User: The target is minor tail protein U from Pasteurellaceae, possibly just one domain of it.

Target: MKELGLIRRAVFDYLDDQIDGVDHYFCGHTVFLHDETDLPAICVFVDDAQTDDTDLCGAYWSAKLHIQVYLKSILPEDELDELMDAVIAKCEDFESEYLERFELSAVSYINDDKQAEWIIGAIQYDIAFYRKGAE

Starting binder: PSEEERERLRRQYIRDLMDYIERHGGVDLEEVLRGKYLAIDGYGNIVSPEELLADVALARRLLEEENN

The two are predicted to dock like this:
Amino acid sequence: MKELGLIRRAVFDYLDDQIDGVDHYFCGHTVFLHDETDLPAICVFVDDAQTDDTDLCGAYWSAKLHIQVYLKSILPEDELDELMDAVIAKCEDFESEYLERFELSAVSYINDDKQAEWIIGAIQYDIAFYRKGAE
Amino acid sequence: PSEEERERLRRQYIRDLMDYIERHGGVDLEEVLRGKYLAIDGYGNIVSPEELLADVALARRLLEEENN
Repeated sequence: MKELGLIRRAVFDYLDDQIDGVDHYFCGHTVFLHDETDLPAICVFVDDAQTDDTDLCGAYWSAKLHIQVYLKSILPEDELDELMDAVIAKCEDFESEYLERFELSAVSYINDDKQAEWIIGAIQYDIAFYRKGAE
Repeated sequence: PSEEERERLRRQYIRDLMDYIERHGGVDLEEVLRGKYLAIDGYGNIVSPEELLADVALARRLLEEENN
């Protein structure tokens, strides 16, 4: 969907090279990272797009926009929390012509039981937009 | 998720891995086994080193088929 690609790119471009301590930025949901060359890293992706059925045109859509922060560390979550807080603070000023809504809705941590050194901070925004081109 | 959706997500993950290999000039398989890579599949699951090794081998084979 063209609208999702525009929104994903807009958020990525807004964050790219803007978070102190993070040099690696990725646009898209699949992540392959080397622990020595690619960290700390930030990834931006969108999923779960669906239309509100309040009318038959299907013009109003909602989705989830995800910003994930990746670290490999045996240290506590403090470093991850600082980076996640910086992302959230940066996004407070984000505006886009493509979006009707951009609201922080969830923050979580994802750890691998098998590779306990990898830590992922997940930030979720609820987004809404109008899909143009309905005829 | 449906079986069709699972197949689509699997193909997308392998395509993204193929793209990674091309951009970076390959992937060191010994480093894969030593856990030096983080890989996340289309379901949001962290891919084990053994699984990633097999996936990298498949992606490399598909790239060779496309580039011949």

All structures and outcomes here are computed, and none has been confirmed by experiment. What happens in the first trial, with Y20W and Y43L in the binder?

Model: The pair is predicted to stabilize the complex. In the first helix, Y20 lies against target F32 and hydrogen bonds to target D38. W20 keeps the ring contact but bonds to the backbone of F32 instead, and binder Y13 gains contact with target T30. Loop position 43 has no lasting target contact either way, so the larger ring is the likelier cause, though it is not tested alone. Both changes enter the running best.

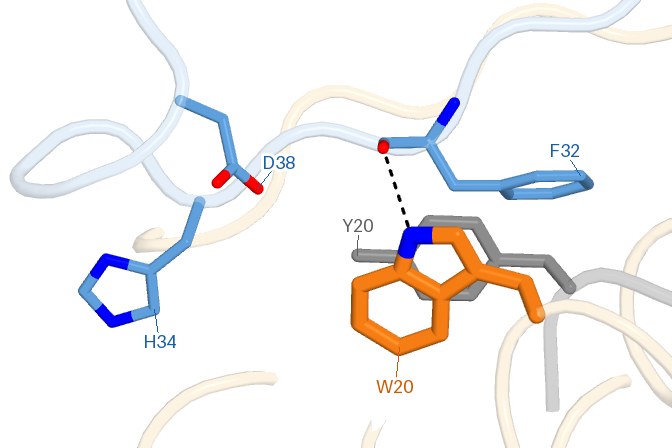
Y20W beside target F32, H34 and D38, with the old side chain gray, the new one orange and target residues blue. The close-ups each come from a single predicted structure, whose polar contacts are dashed; the discussion ignores those that don't recur across predictions.

User: What about E31L with I40F?

Model: They are predicted to destabilize the complex greatly, leaving no reliable binding pose. Leucine cannot make the hydrogen bond from E31, in the second helix, to target H34. I40, in the binder's strand, pairs backbones with target V31 and touches V31 and Y70, where a phenyl ring may be too bulky. Either change could be responsible.

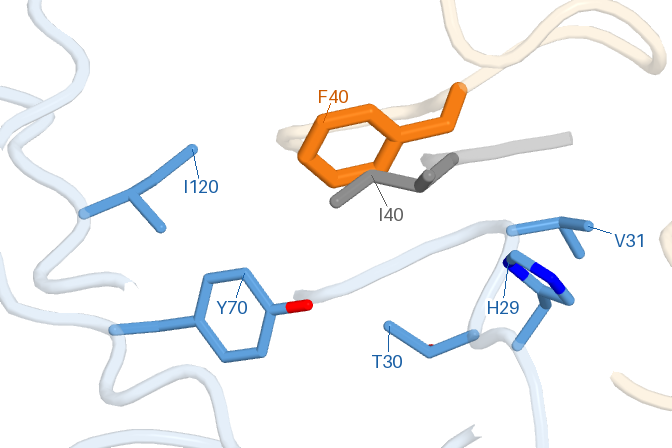
I40F near target H29, V31 and Y70.

User: And K36L alone?

Model: Strong destabilization is predicted, and the binder cannot be placed with confidence. K36, in the loop before the strand, rests against target H34, bonds backbone to backbone with target D35, and forms salt bridges with target D35 and E36. Leucine could keep the backbone bond, so the missing positive charge probably matters most.

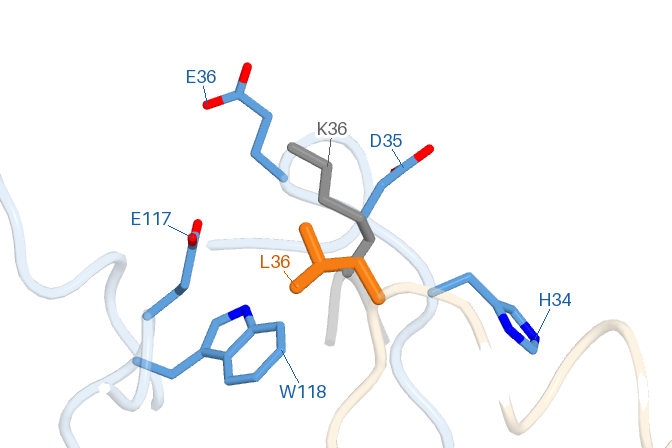
K36L near target H34, D35 and E36.

User: How do Y37K and L38Y fare?

Model: The complex is predicted to be far less stable, with no dependable pose. Both sit in the strand, where Y37 leans on target H34 while L38 pairs backbones with target L33 and touches L33 and Y70. Losing a ring at one position and adding bulk at the next may disturb this fit.

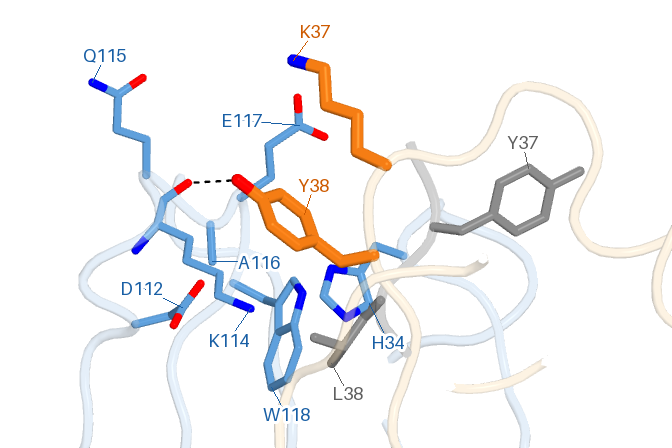
Y37K and L38Y near target H34, Q115 and W118.

User: What do E31D and G42P do?

Model: They are predicted to destabilize the complex. The shorter D31 keeps the hydrogen bond to target H34 but no longer nestles against it. In the loop after the strand, G42 grazes target H29 and T30, and proline grazes only H29. Binder Y13 loses target T30 and F32, while binder Y37 and L52 gain F32. A stiffer loop could be shifting the binder, but the two effects cannot be separated.

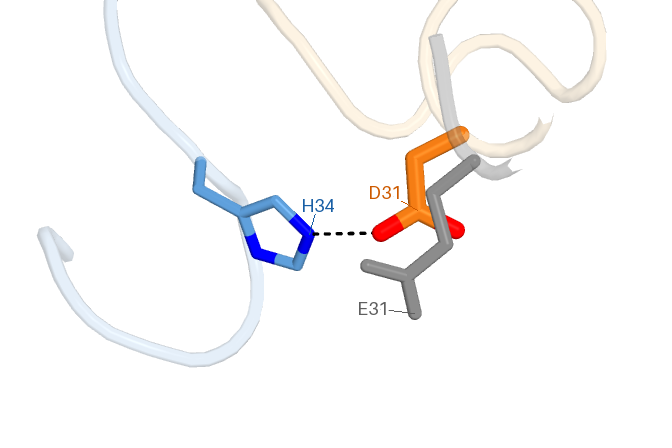
E31D beside target H34.

User: Next, Y37T, L38M and I40V?

Model: A large loss of stability is predicted, and no convincing pose emerges. All three side chains stay uncharged, but threonine removes the ring against target H34, methionine puts a flexible chain by target L33 and Y70, and valine shortens the contact with target V31 and Y70. The strand may need a specific shape, though no one change is singled out.

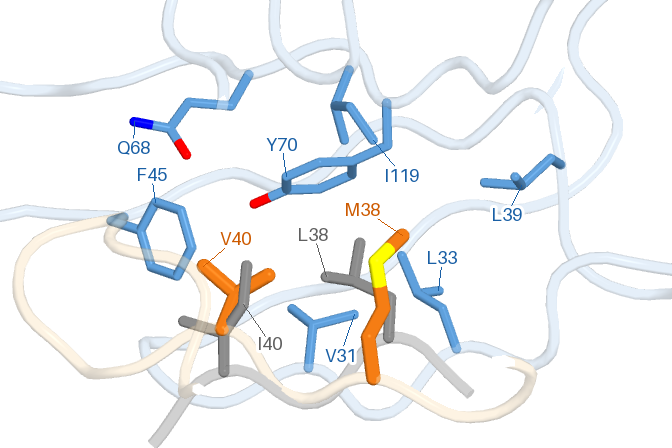
L38M and I40V near target V31, L33 and Y70.

User: And L17A, L38D and I40V?

Model: This set is predicted to destabilize the complex severely, leaving the binder's position uncertain. Alanine removes most of the first-helix side chain that meets target F32, and valine again trims position 40. Aspartate brings a charge to where leucine touches target L33 and Y70, and burying it would plausibly be costly.

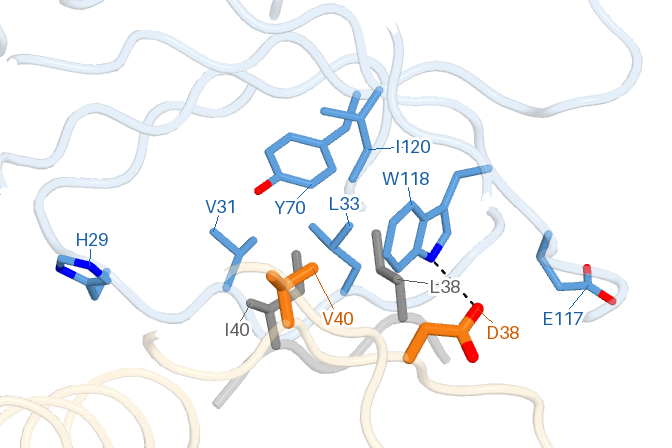
L38D and I40V near target V31, L33, Y70 and W118.

User: What comes of W20L with A39L?

Model: The prediction is a much less stable complex with no trustworthy pose. Both original residues touch target F32, W20 from the helix and A39 from the strand. Leucine at 20 gives up the ring and its hydrogen bond, while leucine at 39 may crowd the space F32 occupies.

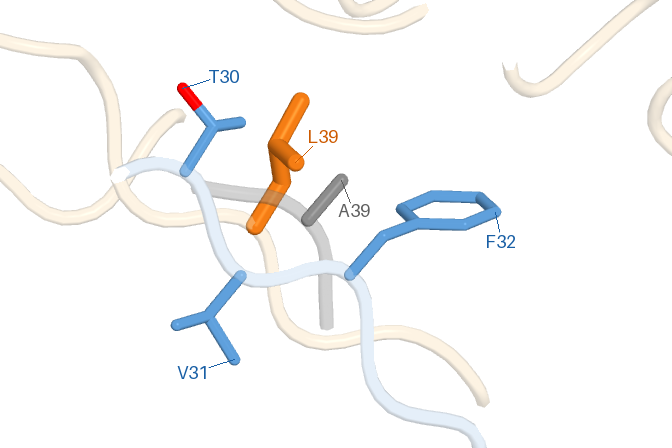
A39L near target T30, V31 and F32.

User: How about L17K, K36E and L38R?

Model: Together they are predicted to destabilize the complex heavily, and the pose is unresolved. Charges replace the leucines that meet target F32, L33 and Y70. The binder's lysine next to target D35 and E36 also turns acidic, which should trade attraction for repulsion. Any of these could account for the loss.

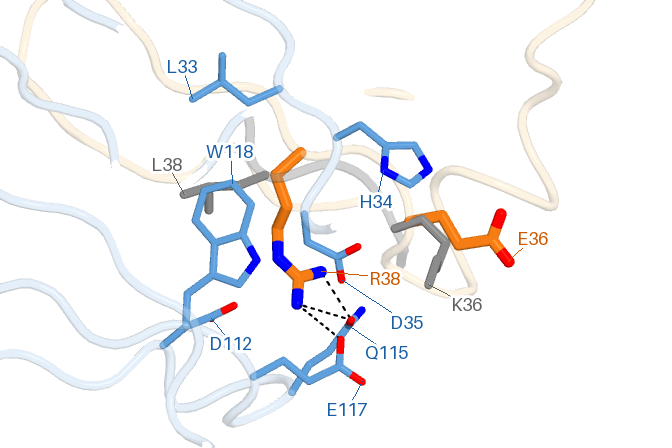
K36E and L38R near target L33, H34, D35 and W118.

User: What about W20T, K36R and L38Y?

Model: Destabilization is predicted, though a pose survives. T20 still touches target F32 but loses the hydrogen bond to its backbone. R36 keeps the salt bridges, yet comes near the like charge of target K72. Binder Y38 keeps its backbone pairing and reaches target Q115, W118 and I120, but loses side-chain contact with target L33. Binder I40 also leaves target Y70.

Since tyrosine at 38 can be accommodated here, Y37K looks the more suspect half of the earlier pair.

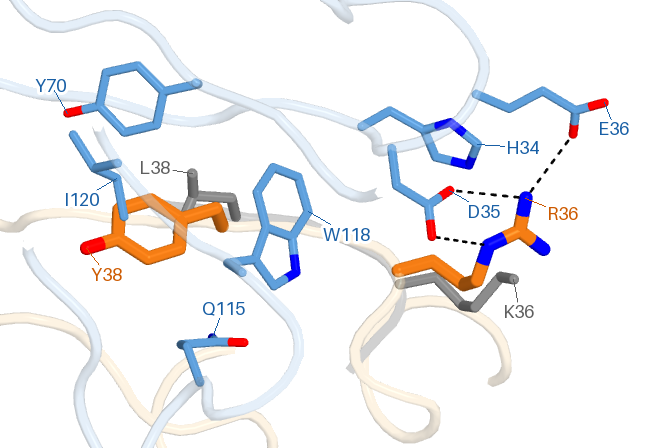
K36R and L38Y near target D35, E36, Y70 and W118.

User: And Y13M, A39K and I40P?

Model: These are predicted to destabilize the complex sharply, with no credible pose. Methionine replaces the first-helix ring touching target T30 and F32, and lysine puts a long, charged chain beside F32. Proline lacks a backbone NH and suits strands poorly, so it probably disrupts the pairing with target V31.

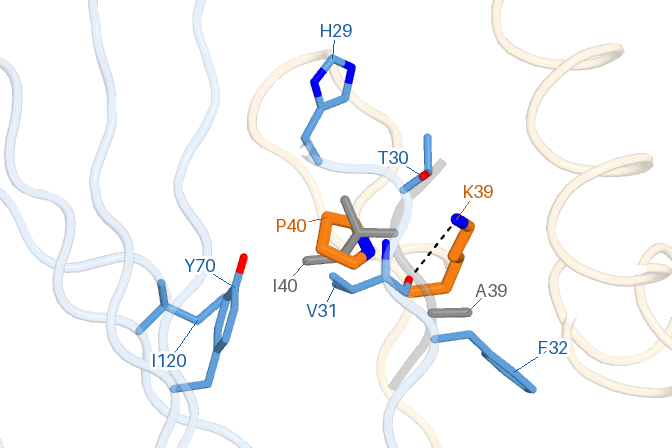
A39K and I40P near target V31, F32 and Y70.

User: What does G42T do by itself?

Model: It is predicted to destabilize the complex. Threonine makes fuller contact with target H29 than glycine does, but binder Y13 loses target T30, as it does in the proline variant. This loop may need glycine's small size or backbone freedom.

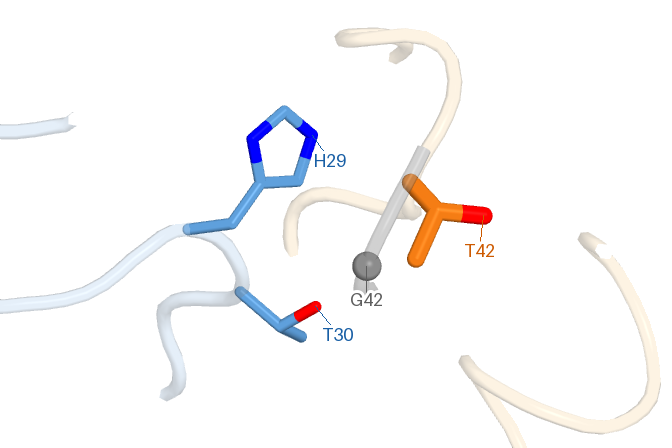
G42T beside target H29 and T30.

User: And D16V?

Model: The change is predicted to stabilize the complex. In the first helix, D16 hydrogen bonds to target T30 and touches F32, whereas valine sits against target T30 and V31. A nonpolar side chain may suit this largely greasy patch better than a charged one.

Its neighbours adjust too. W20 swaps its bond to the target F32 backbone for one to target D38 and gains target H34. Binder Y37 gains target F32 as Y13 loses it, and L38 loses side-chain contact with target L33. D16V joins the running best.

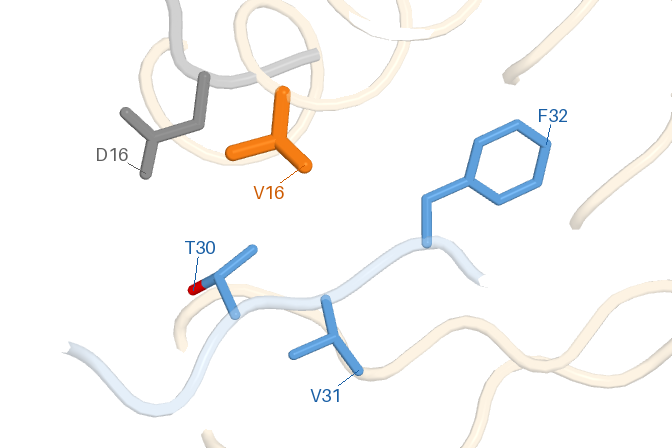
D16V near target T30, V31 and F32.

User: What does K36L do with V16 in place?

Model: Once more it is predicted to destabilize the complex greatly, with no reliable pose. K36 still forms salt bridges with target D35 and E36 in the running best, and leucine cannot. The same result in two backgrounds strengthens the case for a positive charge here.

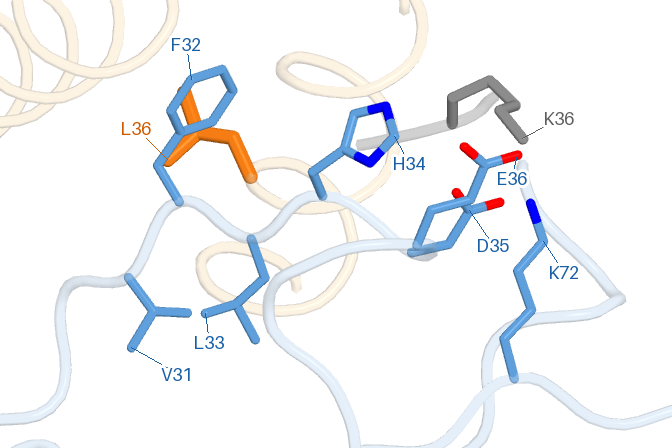
K36L, laid onto the earlier design's pose, near target H34, D35 and E36.

User: How does A54E fare?

Model: Predicted stability is essentially unchanged. Position 54 lies in the third helix, and neither side chain keeps in contact with the target, which probably explains the indifference. The running best keeps alanine.

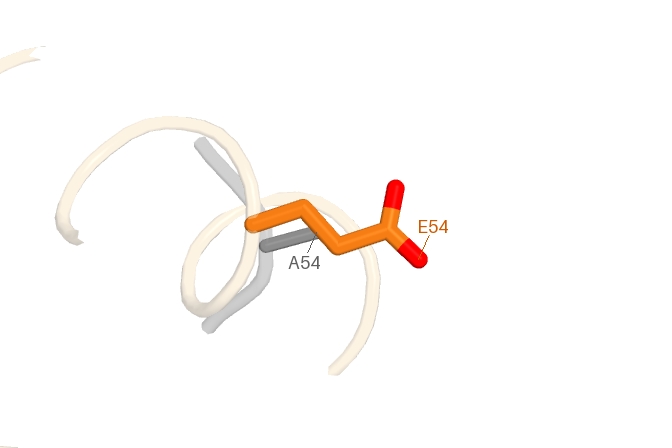
A54E, with no target residue close enough to be drawn.

User: What about L38I, I40V and L53A?

Model: The three are predicted to stabilize the complex. I38 keeps the backbone pairing and the contacts with target Y70 and W118, and regains side-chain contact with target L33, which binder Y37 now touches too. V40 holds on to target V31 and Y70 and adds H29. Position 53, in the third helix, has no steady contact before or after.

Isoleucine and valine branch near the backbone and favor strands, which may help, though no change is isolated. The earlier losses involving I40V therefore more likely stem from its companions. All three changes pass into the running best.

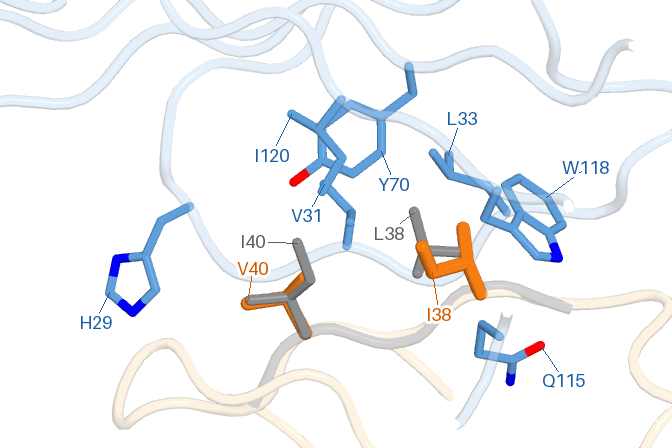
L38I and I40V near target H29, V31, L33, Y70 and W118.

User: And Y37W?

Model: A large destabilization is predicted. Tryptophan still touches target F32, L33 and H34, but the hydrogen bond that Y37 makes with target Q115, a backbone-mediated one, disappears. Binder V16 loses target V31, W20 loses its bond to target D38, and I38 loses target Y70, while binder I46 gains target I120. The larger ring seems to push the interface out of alignment.

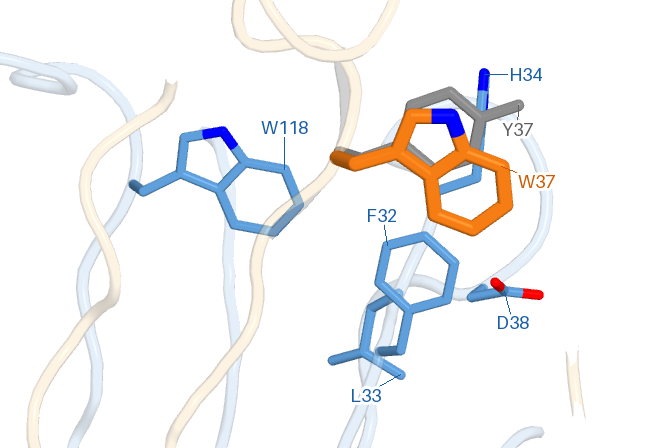
Y37W near target F32, L33 and H34.

User: Which design is best overall, and what does this target want?

Model: The best carries D16V, Y20W, L38I, I40V, Y43L and L53A, and is predicted to form a far more stable complex than the starting binder.

Final binder: PSEEERERLRRQYIRVLMDWIERHGGVDLEEVLRGKYIAVDGLGNIVSPEELAADVALARRLLEEENN

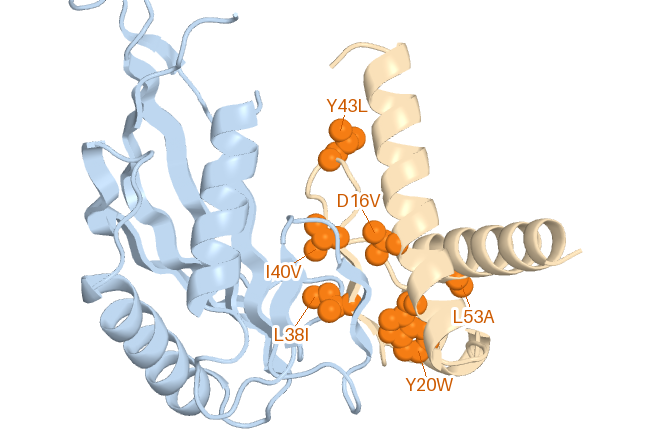
The final complex, with the target pale blue, the binder pale orange and side chains that differ from the start as orange spheres.

The predictions favor a binder strand that pairs with target V31 and L33 through compact, branched, nonpolar residues, I38 and V40, which also meet target Y70. They favor surrounding target F32 with binder L17, W20, Y37 and a small A39, with a nonpolar V16 against target T30 and V31. On the polar side, they favor K36 facing target D35 and E36, and E31 bonding to target H34.

The clearest things to avoid, each tested alone, are leucine in place of K36, tryptophan in place of Y37 and threonine in place of G42. Charges at binder positions 17, 38 or 39, and proline or a bulky ring at 40, also look unfavorable, though that evidence comes only from combined changes.